User: The target is the persistence and stress-resistance toxin PasT, from Pseudomonadota.

Target sequence: MAHQIDKTALVMHSAERMFHLVNDIARYPEFLPWCAGAEVHEQTDAEIMASLEIAKGGVRHRLTTRNQLLMPEAIEMSLVDGPLKNLRGRWHFKALNEQACKVILTLEFEFSGSLSRMTFGPVFNQAANTMVDAFCRRADQIYRGGVV

Starting binder: DSEEEEEIIREFEEAFKELKEKLKESKDEEEIRREVRAFSFLIALALAFFPDSSELRKLAEKFRELAR

Modelled complex:
């Protein structure tokens, strides 16, 4: 059974600024607490493939995603390699005006095998909340766009 | 440190119990190890949100031992 989590924030930064911030994956280790490293493998105007590392609990984990880009409105993330196979995400940046947007993160996930009954919804809910909050704070730091 | 942390810990404890029981029953140790590695990742992610949780650290050690 697939599960979905949504997180929304209103920010005083343009959709274009938020899109570029989220798409700048190489910078993720600077401000995402779970991210120990990042590597961009391929990048075009339509697609980016990148790997992220998390090093917690005495183990190192690597995730590779292929993201489809619709600048400045959306980023669609698909996990192509990593410990979870059924994880997908979507960022949506809905412009409110030239200086503000609504940032929406949707995460979809599913477990298979003996653990298909488990949801781990609270973990993914915290992941979504933490990501949206971190990008909002980073936008304020980089763009000096005011307090959010 | 919150009801979310307690719920996360409870879910991981249930998963550990089920995977350990599955290991006793199953010949397919590789499938079980893949599942344990997935939960090890999830625990690592949870530790990023609850870094002071001794219970999550203990669970991480247990899953790491199963993944060997």
């Amino acid at each position: 059974m697939a599960h979905q989590i949504d997180k929304t924030a209103l920010v005083m930064h343009s959709a274009e600024r938020m899109f570029h911030l989220v798409n700048d994956i190489a910078r993720y280790p600077e401000f995402l607490p779970w991210c120990a490293g990042a590597e961009v493998h391929e990048q075009t105007d339509a697609e980016i493939m990148a790997s992220l590392e998390i090093a917690k609990g005495g183990v190192r984990h690597r995730l590779t995603t292929r993201n489809q880009l619709l600048m400045p409105e959306a980023i669609e993330m698909s996990l192509v390699d990593g410990p979870l196979k059924n994880l997908r995400g979507r960022w949506h940046f809905k412009a409110l005006n030239e200086q503000a947007c609504k940032v929406i993160l949707t995460l979809e996930f599913e477990f298979s095998g003996s653990l298909s009954r488990m949801t781990f919804g609270p973990v993914f809910n915290q992941a979504a909340n933490t990501m949206v909050d971190a990008f909002c704070r980073r936008a304020d730091q980089i763009y000096r766009g005011g307090v959010v | 440190d919150s009801e979310e942390e307690e719920e996360i810990i409870r879910e991981f404890e249930e998963a550990f119990k089920e995977l350990k029981e599955k290991l006793k029953e199953s010949k397919d140790e590789e499938e079980i190890r893949r599942e344990v590695r997935a939960f090890s990742f999830l625990i690592a992610l949870a530790l990023a949100f609850f870094p002071d949780s001794s219970e999550l650290r203990k669970l991480a050690e247990k899953f790491r031992e199963l993944a060997r």

Advisor: Every structure and binding outcome here is computed, not measured.

User: In the first trial, would changing the binder's leucine 19 to tryptophan and alanine 44 to aspartate alter binding from the starting design, our reference?

Advisor: No, predicted binding is essentially the same, so the reference stays. In helix 1, Trp19 trades the target's Leu115 for Ser114. In helix 2, Asp44 leaves the target's Lys56 for Val59 and a hydrogen bond to His61. Gains and losses may cancel.

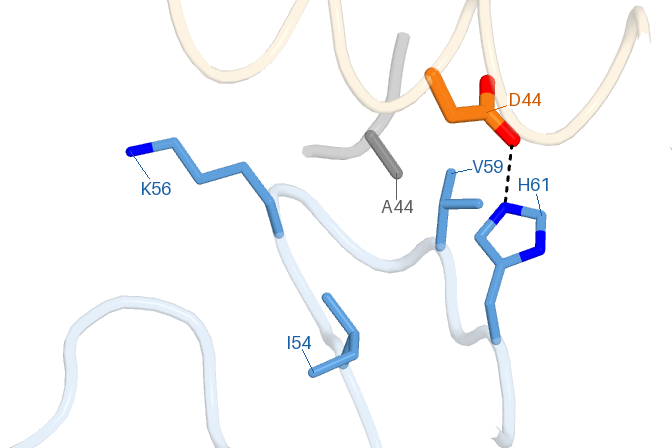
Alanine 44 to aspartate near Ile54, Lys56, Val59 and His61, with the old side chain gray, the new orange and target residues blue. Only one of the repeated predictions is pictured each time, with dashes for its possible hydrogen bonds; the text follows the consensus of the predictions, so the two can differ.

User: Tighter or looser after glutamate 7 to arginine, glutamate 35 to isoleucine and alanine 46 to serine?

Advisor: Tighter, as predicted, and this becomes the reference. Glu35 only grazed a target loop, whereas Ile35 rests against its Leu115, a plausible hydrophobic gain. Position 7 still meets the target's Pro122, and 46 still hardly reaches Val123. No edit can be credited alone.

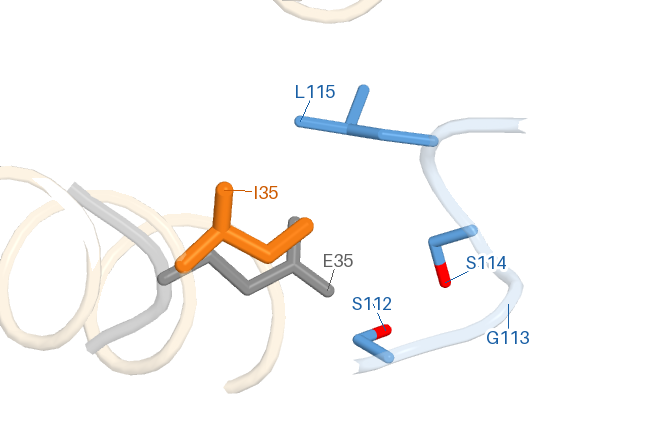
Glutamate 35 to isoleucine beside target residues Ser112 to Leu115.

User: What is your best estimate for isoleucine 8 to valine with glutamate 18 to serine?

Advisor: They weaken binding, by this estimate, and are dropped. Val8 keeps the target's Pro122 and Val123. Glu18 lay against the target's Leu115 and Met118 and hydrogen-bonded to Ser116; serine seems too short to do the same.

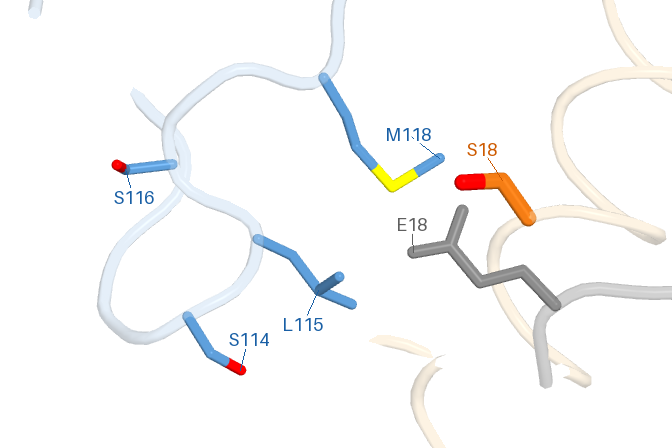
Glutamate 18 to serine near the target's Ser114, Leu115, Ser116 and Met118.

User: Would arginine 34 to proline and leucine 42 to lysine change binding?

Advisor: Yes, it is predicted to be far weaker, with no reliable bound structure. Leu42 sat among the target's Leu84, Phe111, Phe120 and Phe124, where burying a charge is probably costly. Arg34 made little contact, but proline could disrupt helix 2. The reference stands.

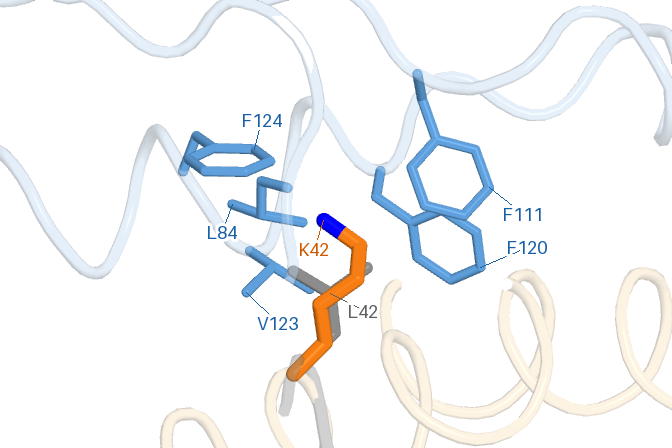
Leucine 42 to lysine, overlaid on the earlier pose, with the target's Leu84, Phe111, Phe120 and Phe124.

User: Tighter or looser with phenylalanine 39 to threonine and alanine 48 to valine?

Advisor: Neither, really, in the prediction, so neither is kept. Thr39 largely gives up the target's Phe111, Leu115 and Phe120, while Val48 meets its Trp34 and Lys56 as alanine did. The ring at 39 may be dispensable, or new contacts elsewhere may compensate.

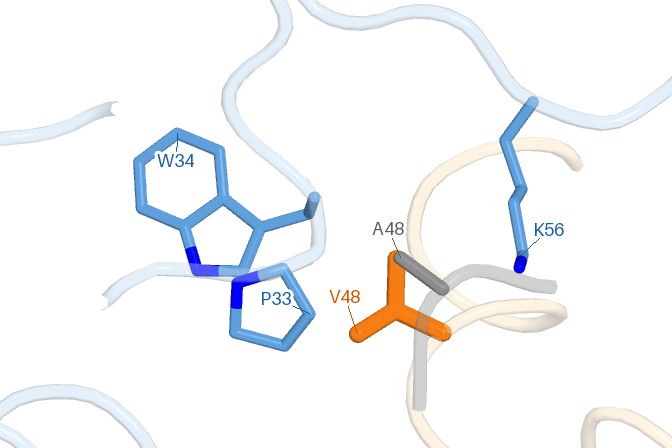
Alanine 48 to valine beside the target's Pro33, Trp34 and Lys56.

User: How do you estimate glutamate 4 to arginine, phenylalanine 39 to lysine and serine 40 to lysine would fare?

Advisor: They greatly weaken predicted binding and are discarded; the binder cannot be placed with confidence. Glu4 had hydrogen-bonded to the target's Asn125, and Ser40 to His61, while Phe39 faced hydrophobic residues. Long, positive side chains may suit these sites poorly, but their effects cannot be separated.

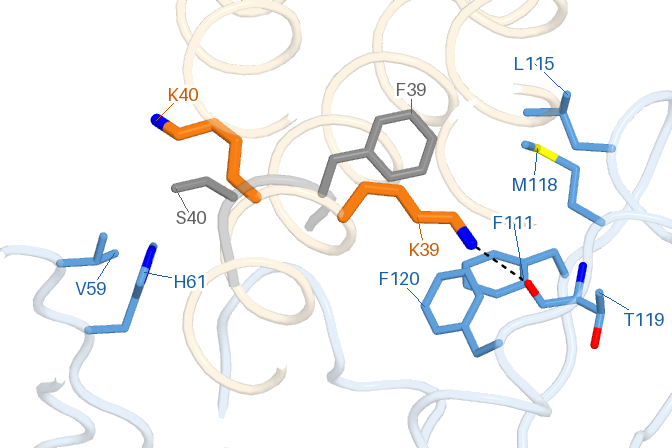
Phenylalanine 39 to lysine and serine 40 to lysine near the target's His61, Phe111, Leu115 and Phe120.

User: Would the binder hold any differently with leucine 42 to tyrosine and arginine 64 to phenylalanine?

Advisor: Yes, more strongly in the model, making this the reference. Tyr42 keeps the target's Phe120 and exchanges Leu84, Phe111 and Phe124 for Met118 and Val123. In helix 3, Phe64 stays on the target's Val59 but loses a hydrogen bond to Gly57's backbone. Both rings plausibly suit these nonpolar neighbors, and the binder's Glu11 also gains hydrogen bonds to the target's Thr119.

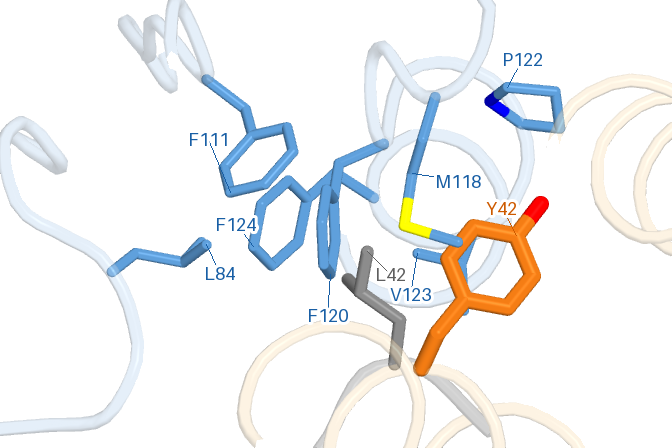
Leucine 42 to tyrosine among the target's Phe111, Met118, Phe120, Val123 and Phe124.

User: Tighter or looser after glutamate 18 to asparagine and phenylalanine 49 to methionine?

Advisor: Looser, by prediction, so the reference holds. Asn18 loses glutamate's hydrogen bonds to the target's Ser116 and the Arg117 backbone. Met49 retains the target's Trp34, Gln126, Ala127 and Thr130 but misses Val123. Either loss could matter.

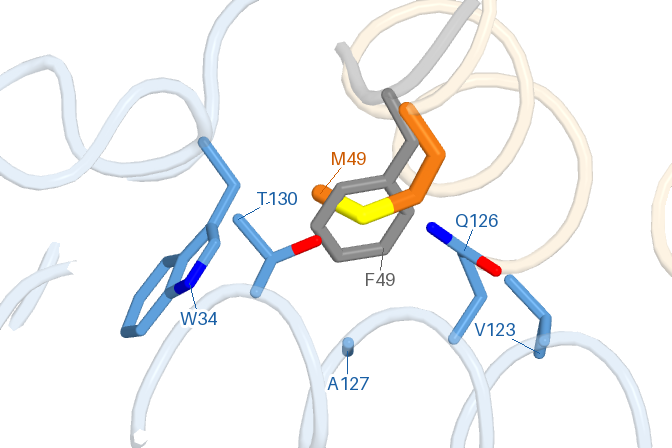
Phenylalanine 49 to methionine near the target's Trp34, Val123, Gln126, Ala127 and Thr130.

User: And your estimate for glutamate 18 to phenylalanine with phenylalanine 49 to valine?

Advisor: Much weaker binding, by this estimate; both are dropped. Phe18 touches the target's Ser114 and Met118 but cannot replace the hydrogen bonds. Val49 keeps only the target's Gln126 and Ala127, apparently too small to span the patch out to Trp34.

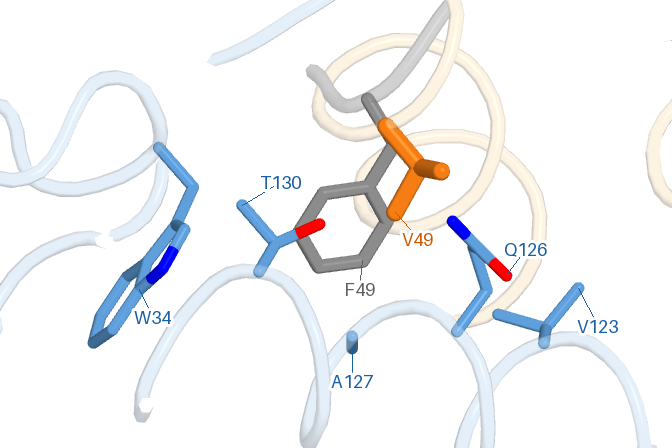
Phenylalanine 49 to valine with the target's Trp34, Val123, Gln126, Ala127 and Thr130.

User: Would glutamate 14 to aspartate and glutamate 18 to methionine make a difference?

Advisor: Yes, modelled binding is far weaker, and the reference remains. Asp14 keeps its charge, yet the shorter side chain loses the salt bridge to the target's Arg117. Met18 lies against the target's Leu115 without glutamate's hydrogen bonds. This loop seems to need both reach and polarity.

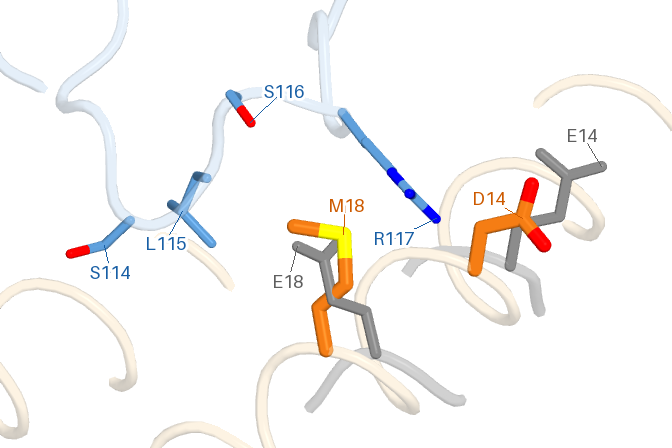
Glutamate 18 to methionine and glutamate 14 to aspartate beside target residues Ser114 to Arg117.

User: Tighter or looser with phenylalanine 12 to leucine and leucine 47 to isoleucine?

Advisor: Tighter, as computed, and both enter the reference. Ile47 settles against the target's Gly57, which leucine only brushed. Position 12 has no lasting target contact before or after. These small changes do not clearly explain the gain; the binder's helices may sit together differently.

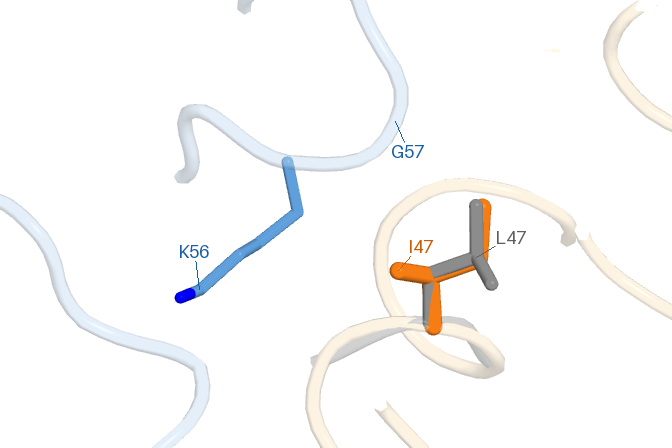
Leucine 47 to isoleucine near the target's Lys56 and Gly57.

User: What would you estimate for arginine 34 to alanine, alanine 38 to glycine and phenylalanine 49 to methionine?

Advisor: They weaken predicted binding and are not kept. Gly38 lacks the methyl group that met the target's Phe111 and Phe120, and may loosen the helix. Met49 again misses the target's Val123. Position 34 makes little contact either way.

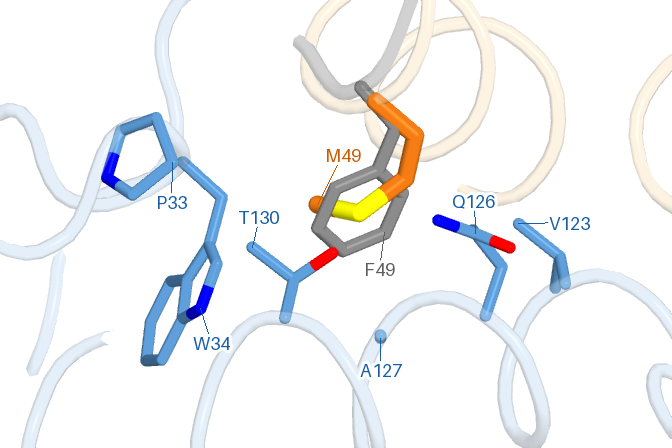
Phenylalanine 49 to methionine beside the target's Pro33, Trp34, Val123 and Thr130.

User: Would isoleucine 8 to leucine, alanine 38 to glycine and leucine 45 to phenylalanine shift binding?

Advisor: Yes, it is expected to be much weaker, leaving the reference in place. Leu8 nearly loses the target's Pro122 and Val123, and Gly38 again gives up its packing. Phe45 adds the target's Phe124 and Ala127 to Ile54 and Val123, but extra contacts need not mean a better fit.

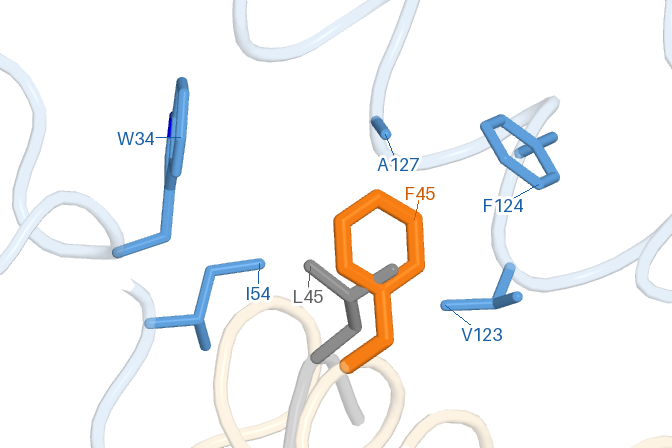
Leucine 45 to phenylalanine among the target's Trp34, Ile54, Val123, Phe124 and Ala127.

User: Tighter or looser after glutamate 11 to histidine and alanine 15 to isoleucine?

Advisor: Far looser in the prediction, so both go. Glu11 hydrogen-bonded to the target's Thr119 and the Phe120 backbone; His11 bonds to the Arg117 backbone instead. Ile15 touches the target's Arg117 as well as Met118, and its bulk might crowd that loop.

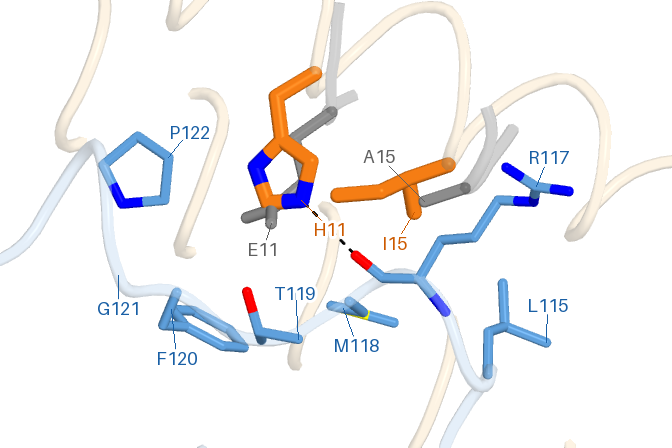
Glutamate 11 to histidine and alanine 15 to isoleucine along target residues Arg117 to Pro122.

User: Your best estimate for glutamate 4 to leucine and lysine 22 to arginine?

Advisor: A large weakening, by this estimate; the reference stays. Leu4 still meets the target's Pro122, Asn125 and Gln126 but cannot hydrogen-bond to Asn125, while Arg22 gains hydrogen bonds to the target's Ser114. The Asn125 bond also vanished in the fifth trial at no net cost, so contacts do not fully explain this.

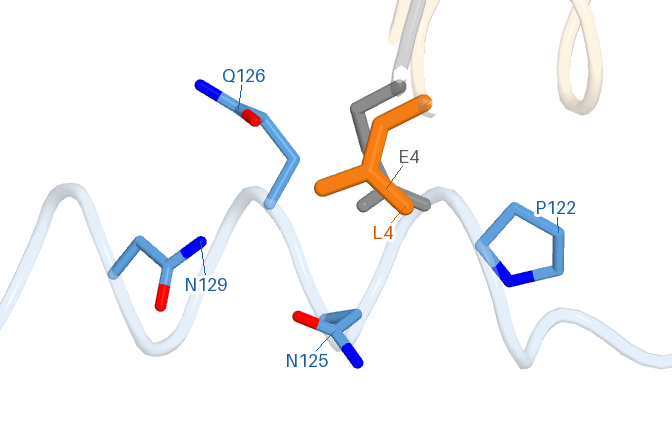
Glutamate 4 to leucine near the target's Pro122, Asn125, Gln126 and Asn129.

User: Would glutamate 4 to serine with tyrosine 42 to tryptophan bind any differently?

Advisor: Yes, far more weakly in the model, and both are dropped. Ser4 scarcely reaches the target's Gln126 and loses Pro122 and Asn125. Trp42 keeps tyrosine's partners, but the binder's Glu11 loses its hydrogen bond to the target's Thr119 backbone, perhaps because the larger ring nudges the loop.

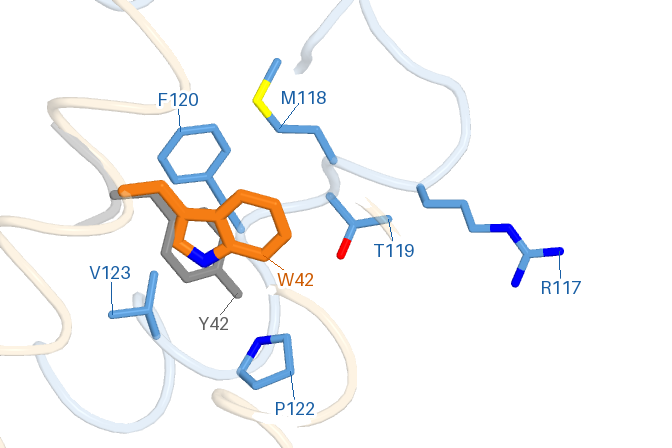
Tyrosine 42 to tryptophan near the target's Met118, Thr119, Phe120 and Val123.

User: Tighter or looser with arginine 34 to alanine and alanine 44 to leucine?

Advisor: Neither, really, as predicted, so the reference is unchanged. Position 34 stays clear of the target. Leu44 swaps the target's Lys56 for Ile54, Val59, Arg60 and His61. Given the similar result with aspartate, position 44 appears tolerant.

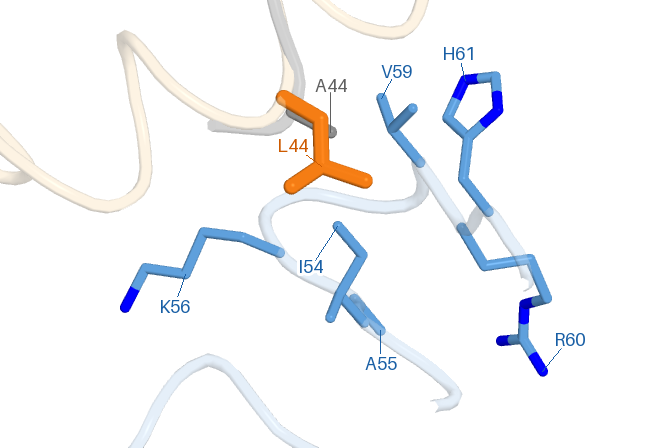
Alanine 44 to leucine beside the target's Ile54, Lys56, Val59, Arg60 and His61.

User: Which design is best overall, and what does this target want?

Advisor: The reference from trial 11, predicted to bind far better than the start. It carries Arg7, Leu12, Ile35, Tyr42, Ser46, Ile47 and Phe64.

Final binder: DSEEEERIIRELEEAFKELKEKLKESKDEEEIRRIVRAFSFYIALSIAFFPDSSELRKLAEKFFELAR

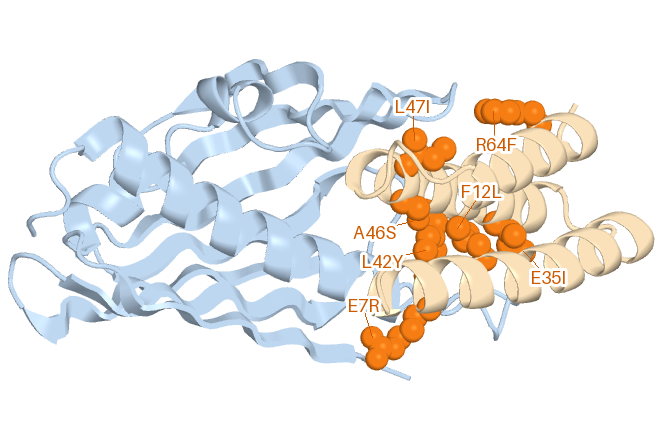
The final complex, with the target pale blue, the binder pale orange and changed side chains as orange spheres.

The predictions favor a largely hydrophobic helix 2. The binder's Phe41, never edited, sits among the target's Ile54, His61, Leu63, Pro83, Leu84, Phe120 and Phe124. Beside it, they favor tyrosine at 42 against the target's Met118, Phe120 and Val123, alanine at 38, leucine at 45, and phenylalanine at 49 reaching the target's Trp34. At the edges, Ile35 covers the target's Leu115, while Ile47 and Phe64 meet Gly57.

On helix 1, they favor glutamates at 11, 14 and 18, facing the target's loop from Ser116 to Phe120, with Glu4 by its Asn125 and Ile8 on its Pro122 and Val123.

They disfavor replacing those glutamates, lysine in the hydrophobic face, proline or glycine in helix 2, a smaller side chain at 49, and larger rings at 42 or 45. Extra bulk at 44 or 48 brings no evident gain. Because the edits all came in groups, each single-position preference remains an inference.